# Reading an antibody interface on a RidA family protein

The starting design is an antibody Fv set against a largely helical surface of a RidA family protein from Actinomycetes.

Target: MNRFINREGSDLARYGLSGGAVAGGLVFAAATARDPDTMVRDVAAVSISDETRICLERLEATLKREGCSFADVVKINCYLSEDSYRSEFWRTYDEIFVTSGDPAVRITQIVGIACECRVELDAIAVVPATV

Starting design: VH: QVQLQESGPGLVKPSETLSLTCTVSGFLSALSTLSWIRQPPGKGLEWIGYIYQSGFTRFHSPLKSRVTISVDTSKNQFSLKLSSVTAADTAVYYCAKSGFKYTSSGYYSRAFDYWGQGTLVTVSS VL: DIQMTQSPSSLSASVGDRVTITCRASENIYRQLAWYQQKQGKAPKLLLYAADNLEDGVPSRFSGSGSGTDYTLTISSLQPEDFATYFCQHGYDDSFTFGQGTKLEIK

In silico complex, binder last:
Amino acid sequence: MNRFINREGSDLARYGLSGGAVAGGLVFAAATARDPDTMVRDVAAVSISDETRICLERLEATLKREGCSFADVVKINCYLSEDSYRSEFWRTYDEIFVTSGDPAVRITQIVGIACECRVELDAIAVVPATV
Amino acid sequence: QVQLQESGPGLVKPSETLSLTCTVSGFLSALSTLSWIRQPPGKGLEWIGYIYQSGFTRFHSPLKSRVTISVDTSKNQFSLKLSSVTAADTAVYYCAKSGFKYTSSGYYSRAFDYWGQGTLVTVSS
Amino acid sequence: DIQMTQSPSSLSASVGDRVTITCRASENIYRQLAWYQQKQGKAPKLLLYAADNLEDGVPSRFSGSGSGTDYTLTISSLQPEDFATYFCQHGYDDSFTFGQGTKLEIK
Repeated sequence: MNRFINREGSDLARYGLSGGAVAGGLVFAAATARDPDTMVRDVAAVSISDETRICLERLEATLKREGCSFADVVKINCYLSEDSYRSEFWRTYDEIFVTSGDPAVRITQIVGIACECRVELDAIAVVPATV
Repeated sequence: QVQLQESGPGLVKPSETLSLTCTVSGFLSALSTLSWIRQPPGKGLEWIGYIYQSGFTRFHSPLKSRVTISVDTSKNQFSLKLSSVTAADTAVYYCAKSGFKYTSSGYYSRAFDYWGQGTLVTVSS
Repeated sequence: DIQMTQSPSSLSASVGDRVTITCRASENIYRQLAWYQQKQGKAPKLLLYAADNLEDGVPSRFSGSGSGTDYTLTISSLQPEDFATYFCQHGYDDSFTFGQGTKLEIK
């Protein structure tokens, strides 16, 4: 049975969105640094590193509800609004997300991003097997 | 919620390696860093370096050549090694967790919200 | 590196006084500033984060303000248990720098 997940304190459903979903043994998660009250980039997202950390924290929060960590992510798509952000984004991402194990399949694209955000992520994780 | 406990020898001979372990109980987010911070007697606080659970480290520049920080994620244990110690390395050594904190205004801070009790390490012959 | 300068280095005040301690960063730290209290023989305790947000369990007589490079910690009515050393700390870049500390003595 499919389940849908929203970040605590957010009602994305009123905008026709879910922050995450669980189906077929997979967790689907998306993360932005958008403030749900103002619908623009969170004021805490000052640097690209700050925005990246906010996105990763929100991604982790969704994964954690399903017993997943970043180590369970097999695919991640990274979206940046300008290529000049790439080095700072990759550095911050690599410091936090990349574990000593096999890295997730990652692609980074330069695209327009809504709500004045500069960084956006979506990911697919595998729900850990239970015995 | 989170508790930190430093352990290791309190006395180290000059030129040897200072070695400490920090054991963390409770949940530790992948966005949290574990830092080592020291305080020489009667002096201020000096940040030594941090580690993410990913194994990524950063060090205070003047200490970088002598410092190793590592993590054993299966045991939630973090270690500090400081090589070639002198009397100047005598201090109380803390481990501290920094975390991600939101505010109602949307700002956040990488602040040290949980600290161990500290352990005094004396460098003496 | 971003340097943090605290002022004053020490001060004496009476119970009930309003006390202000300042911290200046060498460049903009975007309110990513924390304040700590350290009593003798104890680990530092987080008081405020993000310049003006009170940590859980900290009395409301503690408050913070500031932006850019200039920040203040205020104790609105000093209590006997507030005698301690106070540190500011920035977390903006990839180094964590503390101010040199302010020793507060109760008259």

The heavy chain (HC) makes most of the contacts. Its first CDR loop lies near target E60 and F70, its second near target E95, and its third near target A44 and I54. The light chain (LC) touches target V46 and D50. Numbering is sequential along each chain.

Both the structures and the effects described here are computer predictions, not measurements. Each design is compared with the running best, initially the starting design.

## 1. What does HC F27→I + L31→Y + S54→L do?

HC F27 rests against target K64, HC L31 nestles among target R53, L56, E57, E60, F70 and I96, and HC S54 hydrogen-bonds to the target E95 backbone.

Prediction: The combination is computed to be strongly unfavorable. No reliable pose emerges, and no single mutation can be blamed.

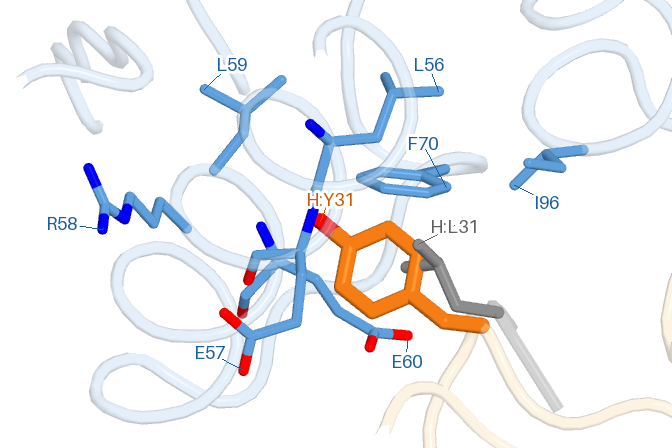
HC L31→Y overlaid on the earlier pose near target L56, E60 and I96, with the old side chain gray, the new one orange and target residues blue. These views use one predicted model apiece and draw its polar contacts as dashes; the text counts only contacts that most of the models share.

## 2. What happens with LC Q32→D?

LC Q32 hydrogen-bonds to target D50.

Prediction: Predicted affinity decreases sharply, and the pose is uncertain. Swapping an amide that can donate a hydrogen bond for a carboxylate probably sets two negative charges against each other.

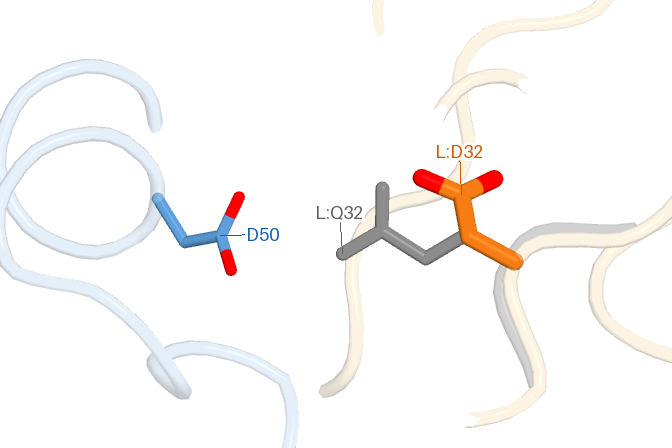
LC Q32→D overlaid on the earlier pose beside target D50.

## 3. How does HC Y102→D fare?

HC Y102 leans on target I54 and hydrogen-bonds to target R58.

Prediction: Predicted binding is reduced, with no dependable pose. Aspartate might seem a match for the arginine, but target D42 and E57 are also nearby and may repel it.

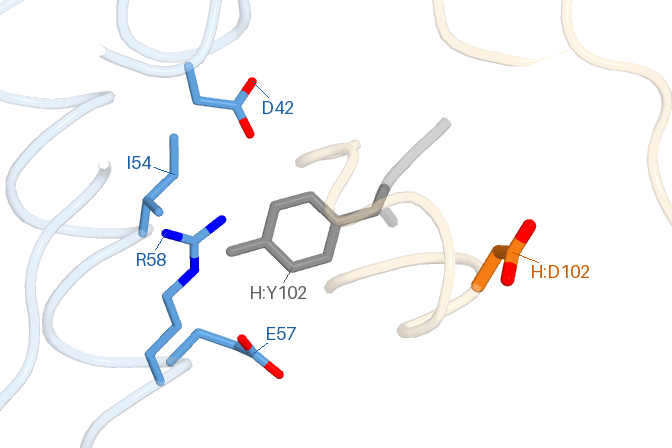
HC Y102→D overlaid on the earlier pose near target D42, I54, E57 and R58.

## 4. What follows from HC S29→L?

HC S29 forms a hydrogen bond with target E60.

Prediction: The mutation is computed to be highly unfavorable, leaving the placement unresolved. Leucine has no hydroxyl, so the target carboxylate presumably loses a partner.

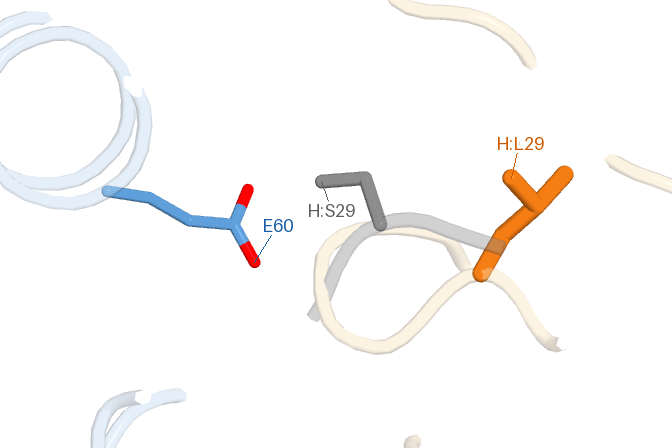
HC S29→L overlaid on the earlier pose beside target E60.

## 5. What is the effect of HC Y52→R?

HC Y52 lies against target E95 and I96.

Prediction: Predicted affinity decreases greatly, and no trustworthy pose results. A possible salt bridge to target E95 apparently cannot replace the ring's broad packing surface.

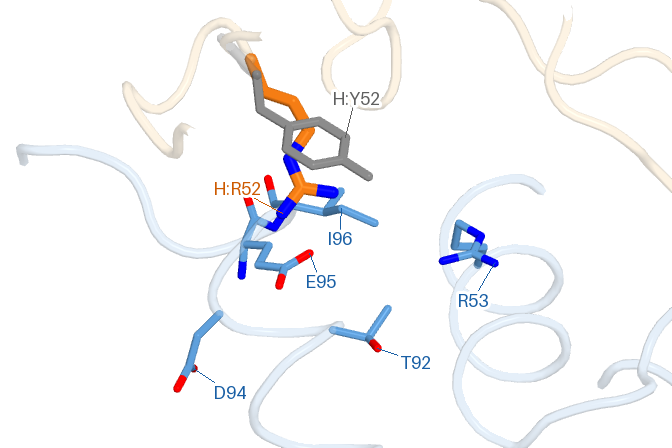
HC Y52→R overlaid on the earlier pose near target R53, E95 and I96.

## 6. What does HC L31→R change?

HC L31 is surrounded by hydrophobic target L56, F70 and I96 and charged target R53, E57 and E60.

Prediction: Predicted binding is much reduced, and the antibody's position is unclear. Despite the glutamates, this pocket probably suits a compact nonpolar side chain better than a long charged one.

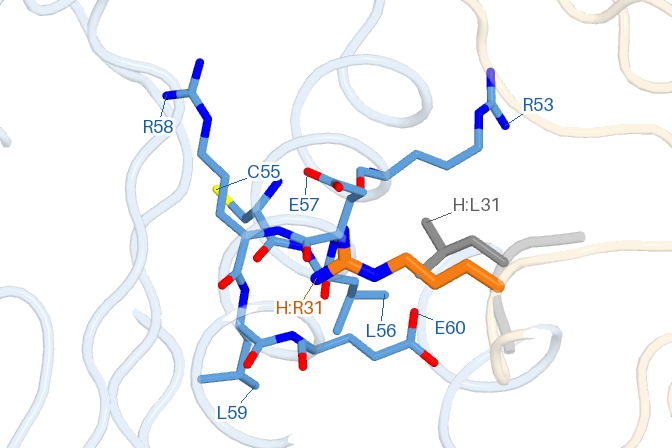
HC L31→R overlaid on the earlier pose near target R53, L56, E57 and E60.

## 7. What comes of HC S29→E + HC S54→Y + LC Y92→R?

HC S29 and S54 hydrogen-bond to target E60 and the target E95 backbone, respectively. LC Y92 has no consistent contact.

Prediction: The set is computed to be unfavorable and gives no reliable pose. Repulsion from target E60 or crowding near target E95 could contribute, but the effects cannot be separated.

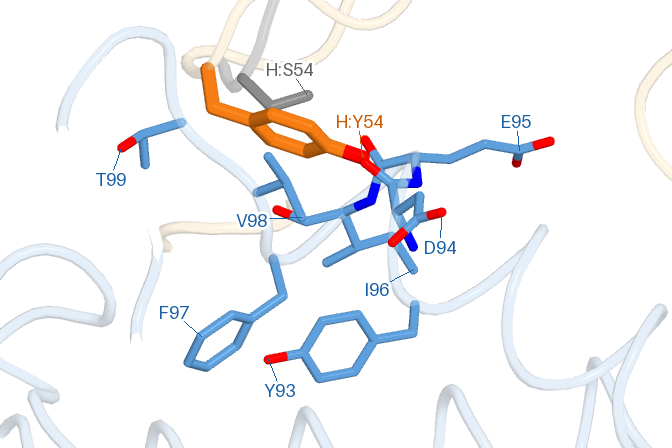
HC S54→Y overlaid on the earlier pose near target D94, E95 and I96.

## 8. How does HC Y108→L fare?

HC Y108 sits against target A44 and I54.

Prediction: Predicted affinity increases, and this design becomes the running best. The leucine contacts target A44 and D50, while HC Y102 gains a hydrogen bond to target E57. The smaller side chain may let the loop settle more comfortably.

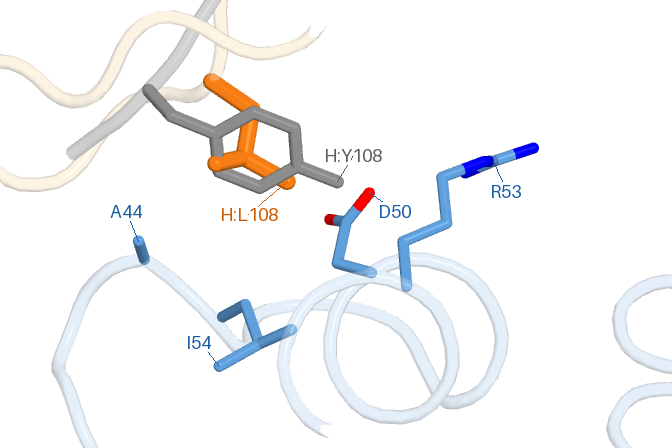
HC Y108→L with target A44, D50, R53 and I54.

## 9. What happens with HC Y52→N?

The HC Y52 ring covers target E95 and I96.

Prediction: Predicted binding is greatly reduced, without a dependable pose. A small neutral replacement and a long charged one both fare poorly, suggesting that the aromatic surface matters.

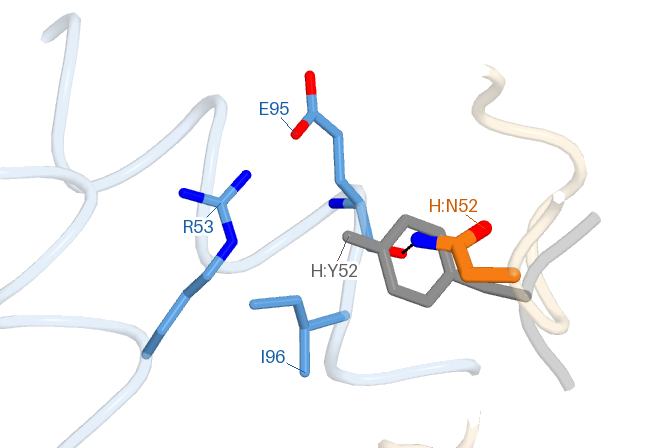
HC Y52→N with target R53, E95 and I96.

## 10. What does HC S54→W do?

HC S54 hydrogen-bonds to the backbone of target E95.

Prediction: The change is computed to be very unfavorable, and the pose is unsettled. Tryptophan removes the hydroxyl and is probably too bulky so close to the target's main chain.

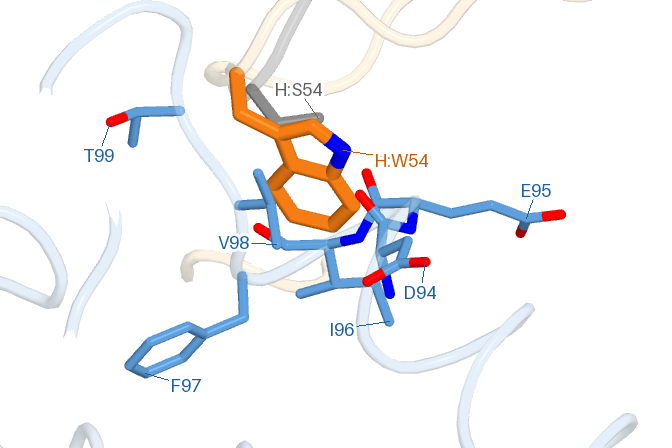
HC S54→W overlaid on the earlier pose near target E95, I96 and V98.

## 11. What follows from HC F56→V + Y102→F + S105→K?

HC F56 contacts target E95, and HC S105 grazes target V43. HC Y102 now rests on target A44 and hydrogen-bonds to target E57.

Prediction: Predicted affinity decreases. The valine and lysine keep their predecessors' partners, and HC F102 lies against target I54 and E57 without the hydrogen bond. HC R58 also loses its salt bridge to target E95. Either loss could matter, though no mutation is isolated.

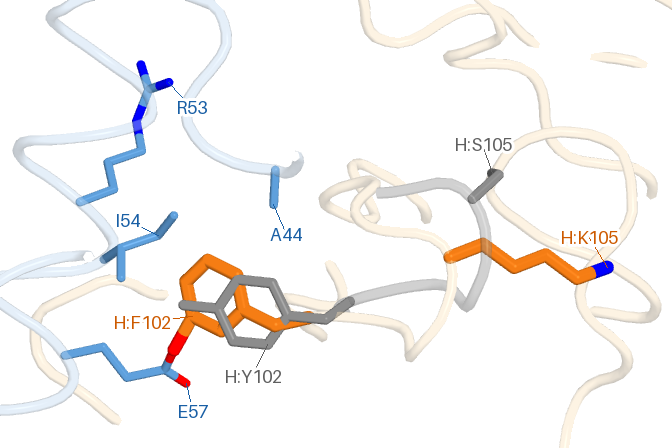
HC Y102→F + S105→K with target A44, R53, I54 and E57.

## 12. What does HC S54→Y do alone?

HC S54 still holds its hydrogen bond to the target E95 backbone.

Prediction: Predicted binding is sharply reduced, with no credible pose. Tyrosine has a hydroxyl, but at the far end of a ring. As with tryptophan, the likely problem is size.

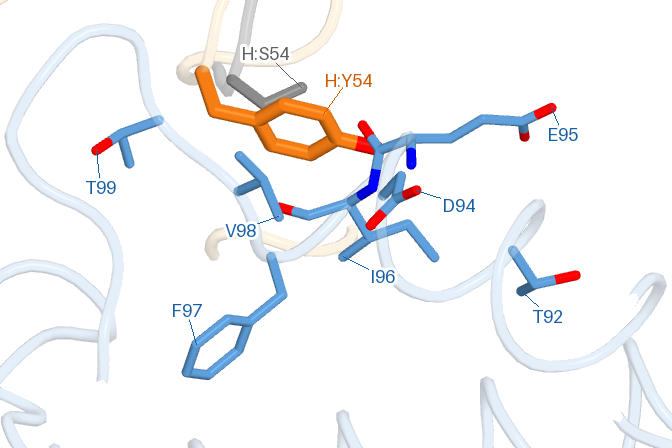
HC S54→Y overlaid on the earlier pose near target D94, E95 and I96.

## 13. What is the effect of HC Y102→R?

HC Y102 touches target A44 and hydrogen-bonds to target E57.

Prediction: The mutation is computed to be favorable and joins HC Y108→L in the running best. The arginine forms a salt bridge with target D42, which seems to outweigh its closeness to positively charged target R58.

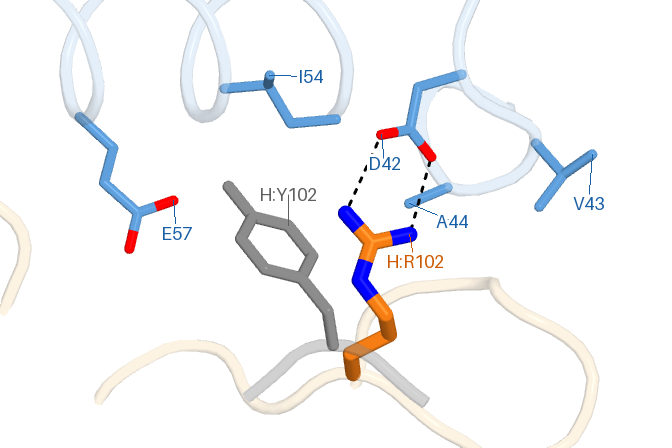
HC Y102→R with target D42, A44, I54 and E57.

## 14. What does HC Q53→L change?

HC Q53 makes no persistent contact with the target.

Prediction: Predicted binding is essentially unchanged, so the running best keeps glutamine. Leucine finds no lasting partner either, which probably explains the indifference.

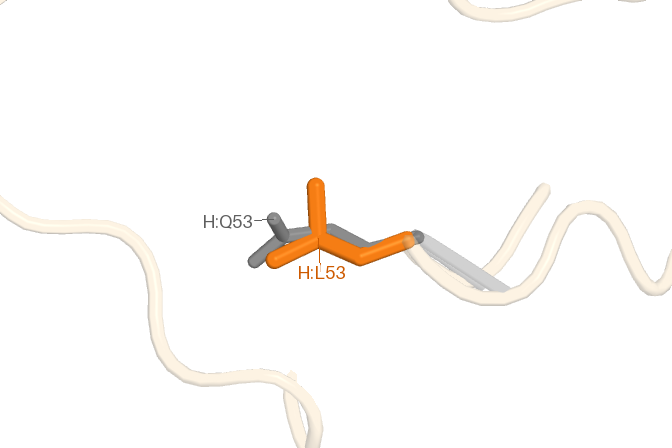
HC Q53→L, with no target residue near enough to draw.

## 15. What comes of HC L31→I + G106→S + L108→I?

HC L31 now contacts target R53, L56, E57 and I96, and HC L108 contacts target A44, D50 and I54. HC G106 shares a backbone-to-backbone hydrogen bond with target A44.

Prediction: Predicted affinity decreases. HC I31 loses target R53, HC I108 loses target D50, and HC S106 only brushes target V43. Branching nearer the backbone may spoil the packing, and serine may reshape the loop, but each mutation's share is unknown.

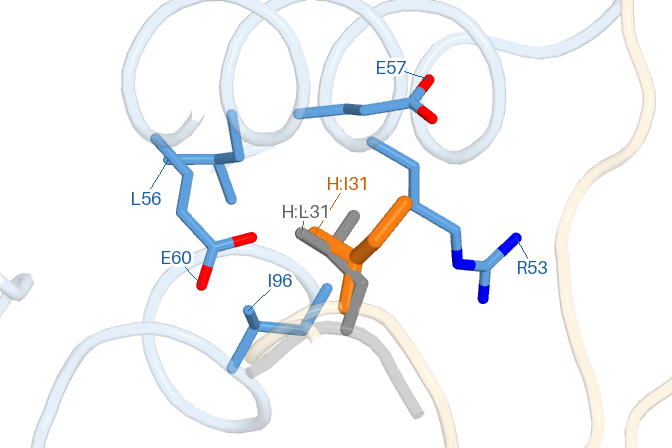
HC L31→I with target R53, L56, E57, E60 and I96.

## 16. How does HC A30→Y + HC T103→S + LC Y30→N fare?

HC A30 touches target F70, and its backbone hydrogen-bonds to target E60. Neither HC T103 nor, by now, LC Y30 has a stable contact.

Prediction: Predicted binding is improved, and all three mutations enter the running best. HC Y30 keeps alanine's contacts and also reaches target S69, while the other two positions remain unengaged. The added packing is a plausible cause, although the tyrosine is not tested alone.

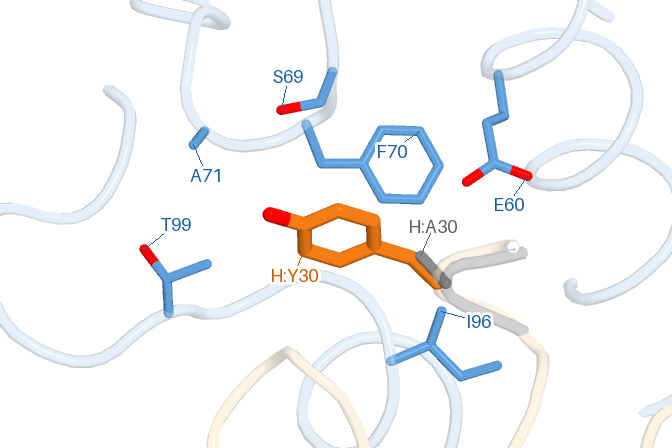
HC A30→Y with target E60, S69, F70 and A71.

## 17. What happens with HC R102→D?

HC R102 forms a salt bridge with target D42 and lies close to target R58.

Prediction: Predicted affinity decreases steeply. The salt bridge disappears, the aspartate sits near target E57, and HC Y30 loses touch with target S69. Together with design 3, this suggests that the site disfavors negative charge.

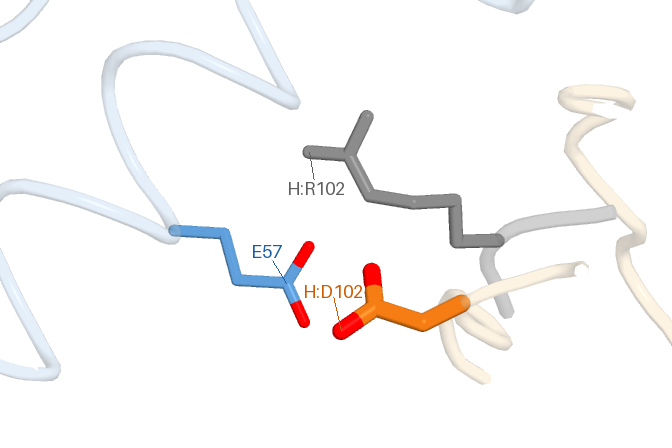
HC R102→D near target E57, with the previous binder overlaid on the new pose.

## What this target wants from a binder

The best overall is design 16, carrying HC A30→Y + T103→S + Y108→L + Y102→R and LC Y30→N. Its modelled interface is confident, and its predicted binding is greatly improved over the start.

Final design: VH: QVQLQESGPGLVKPSETLSLTCTVSGFLSYLSTLSWIRQPPGKGLEWIGYIYQSGFTRFHSPLKSRVTISVDTSKNQFSLKLSSVTAADTAVYYCAKSGFKRSSSGYLSRAFDYWGQGTLVTVSS VL: DIQMTQSPSSLSASVGDRVTITCRASENINRQLAWYQQKQGKAPKLLLYAADNLEDGVPSRFSGSGSGTDYTLTISSLQPEDFATYFCQHGYDDSFTFGQGTKLEIK

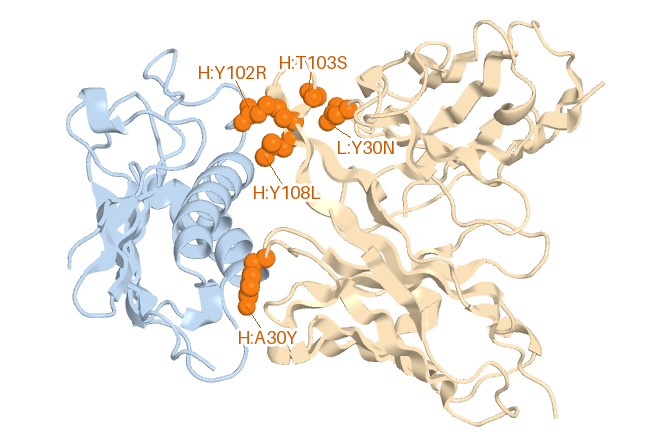
The final complex, with the target pale blue, the binder pale orange and the mutated side chains as orange spheres.

The predictions favor leucine at HC 31, in the pocket by target L56 and I96, and an aromatic ring at HC 52, over target E95 and I96. They favor small hydrogen-bonding serines at HC 29 and 54, facing target E60 and the target E95 backbone. In the third loop, they favor arginine at HC 102 for target D42 and leucine over tyrosine at HC 108 beside target A44.

Tyrosine at HC 30, against target S69 and F70, is supported only as part of a combination. HC F27, F56, R58 and F100 also contact the target but are never varied alone.

The predictions argue against aspartate at HC 102 or LC 32, bulk at HC 54, leucine at HC 29, and loss of the ring at HC 52. Arginine near an acidic target residue is no general recipe: it is favored at HC 102 but strongly disfavored at HC 31 and 52, where close packing seems to count for more.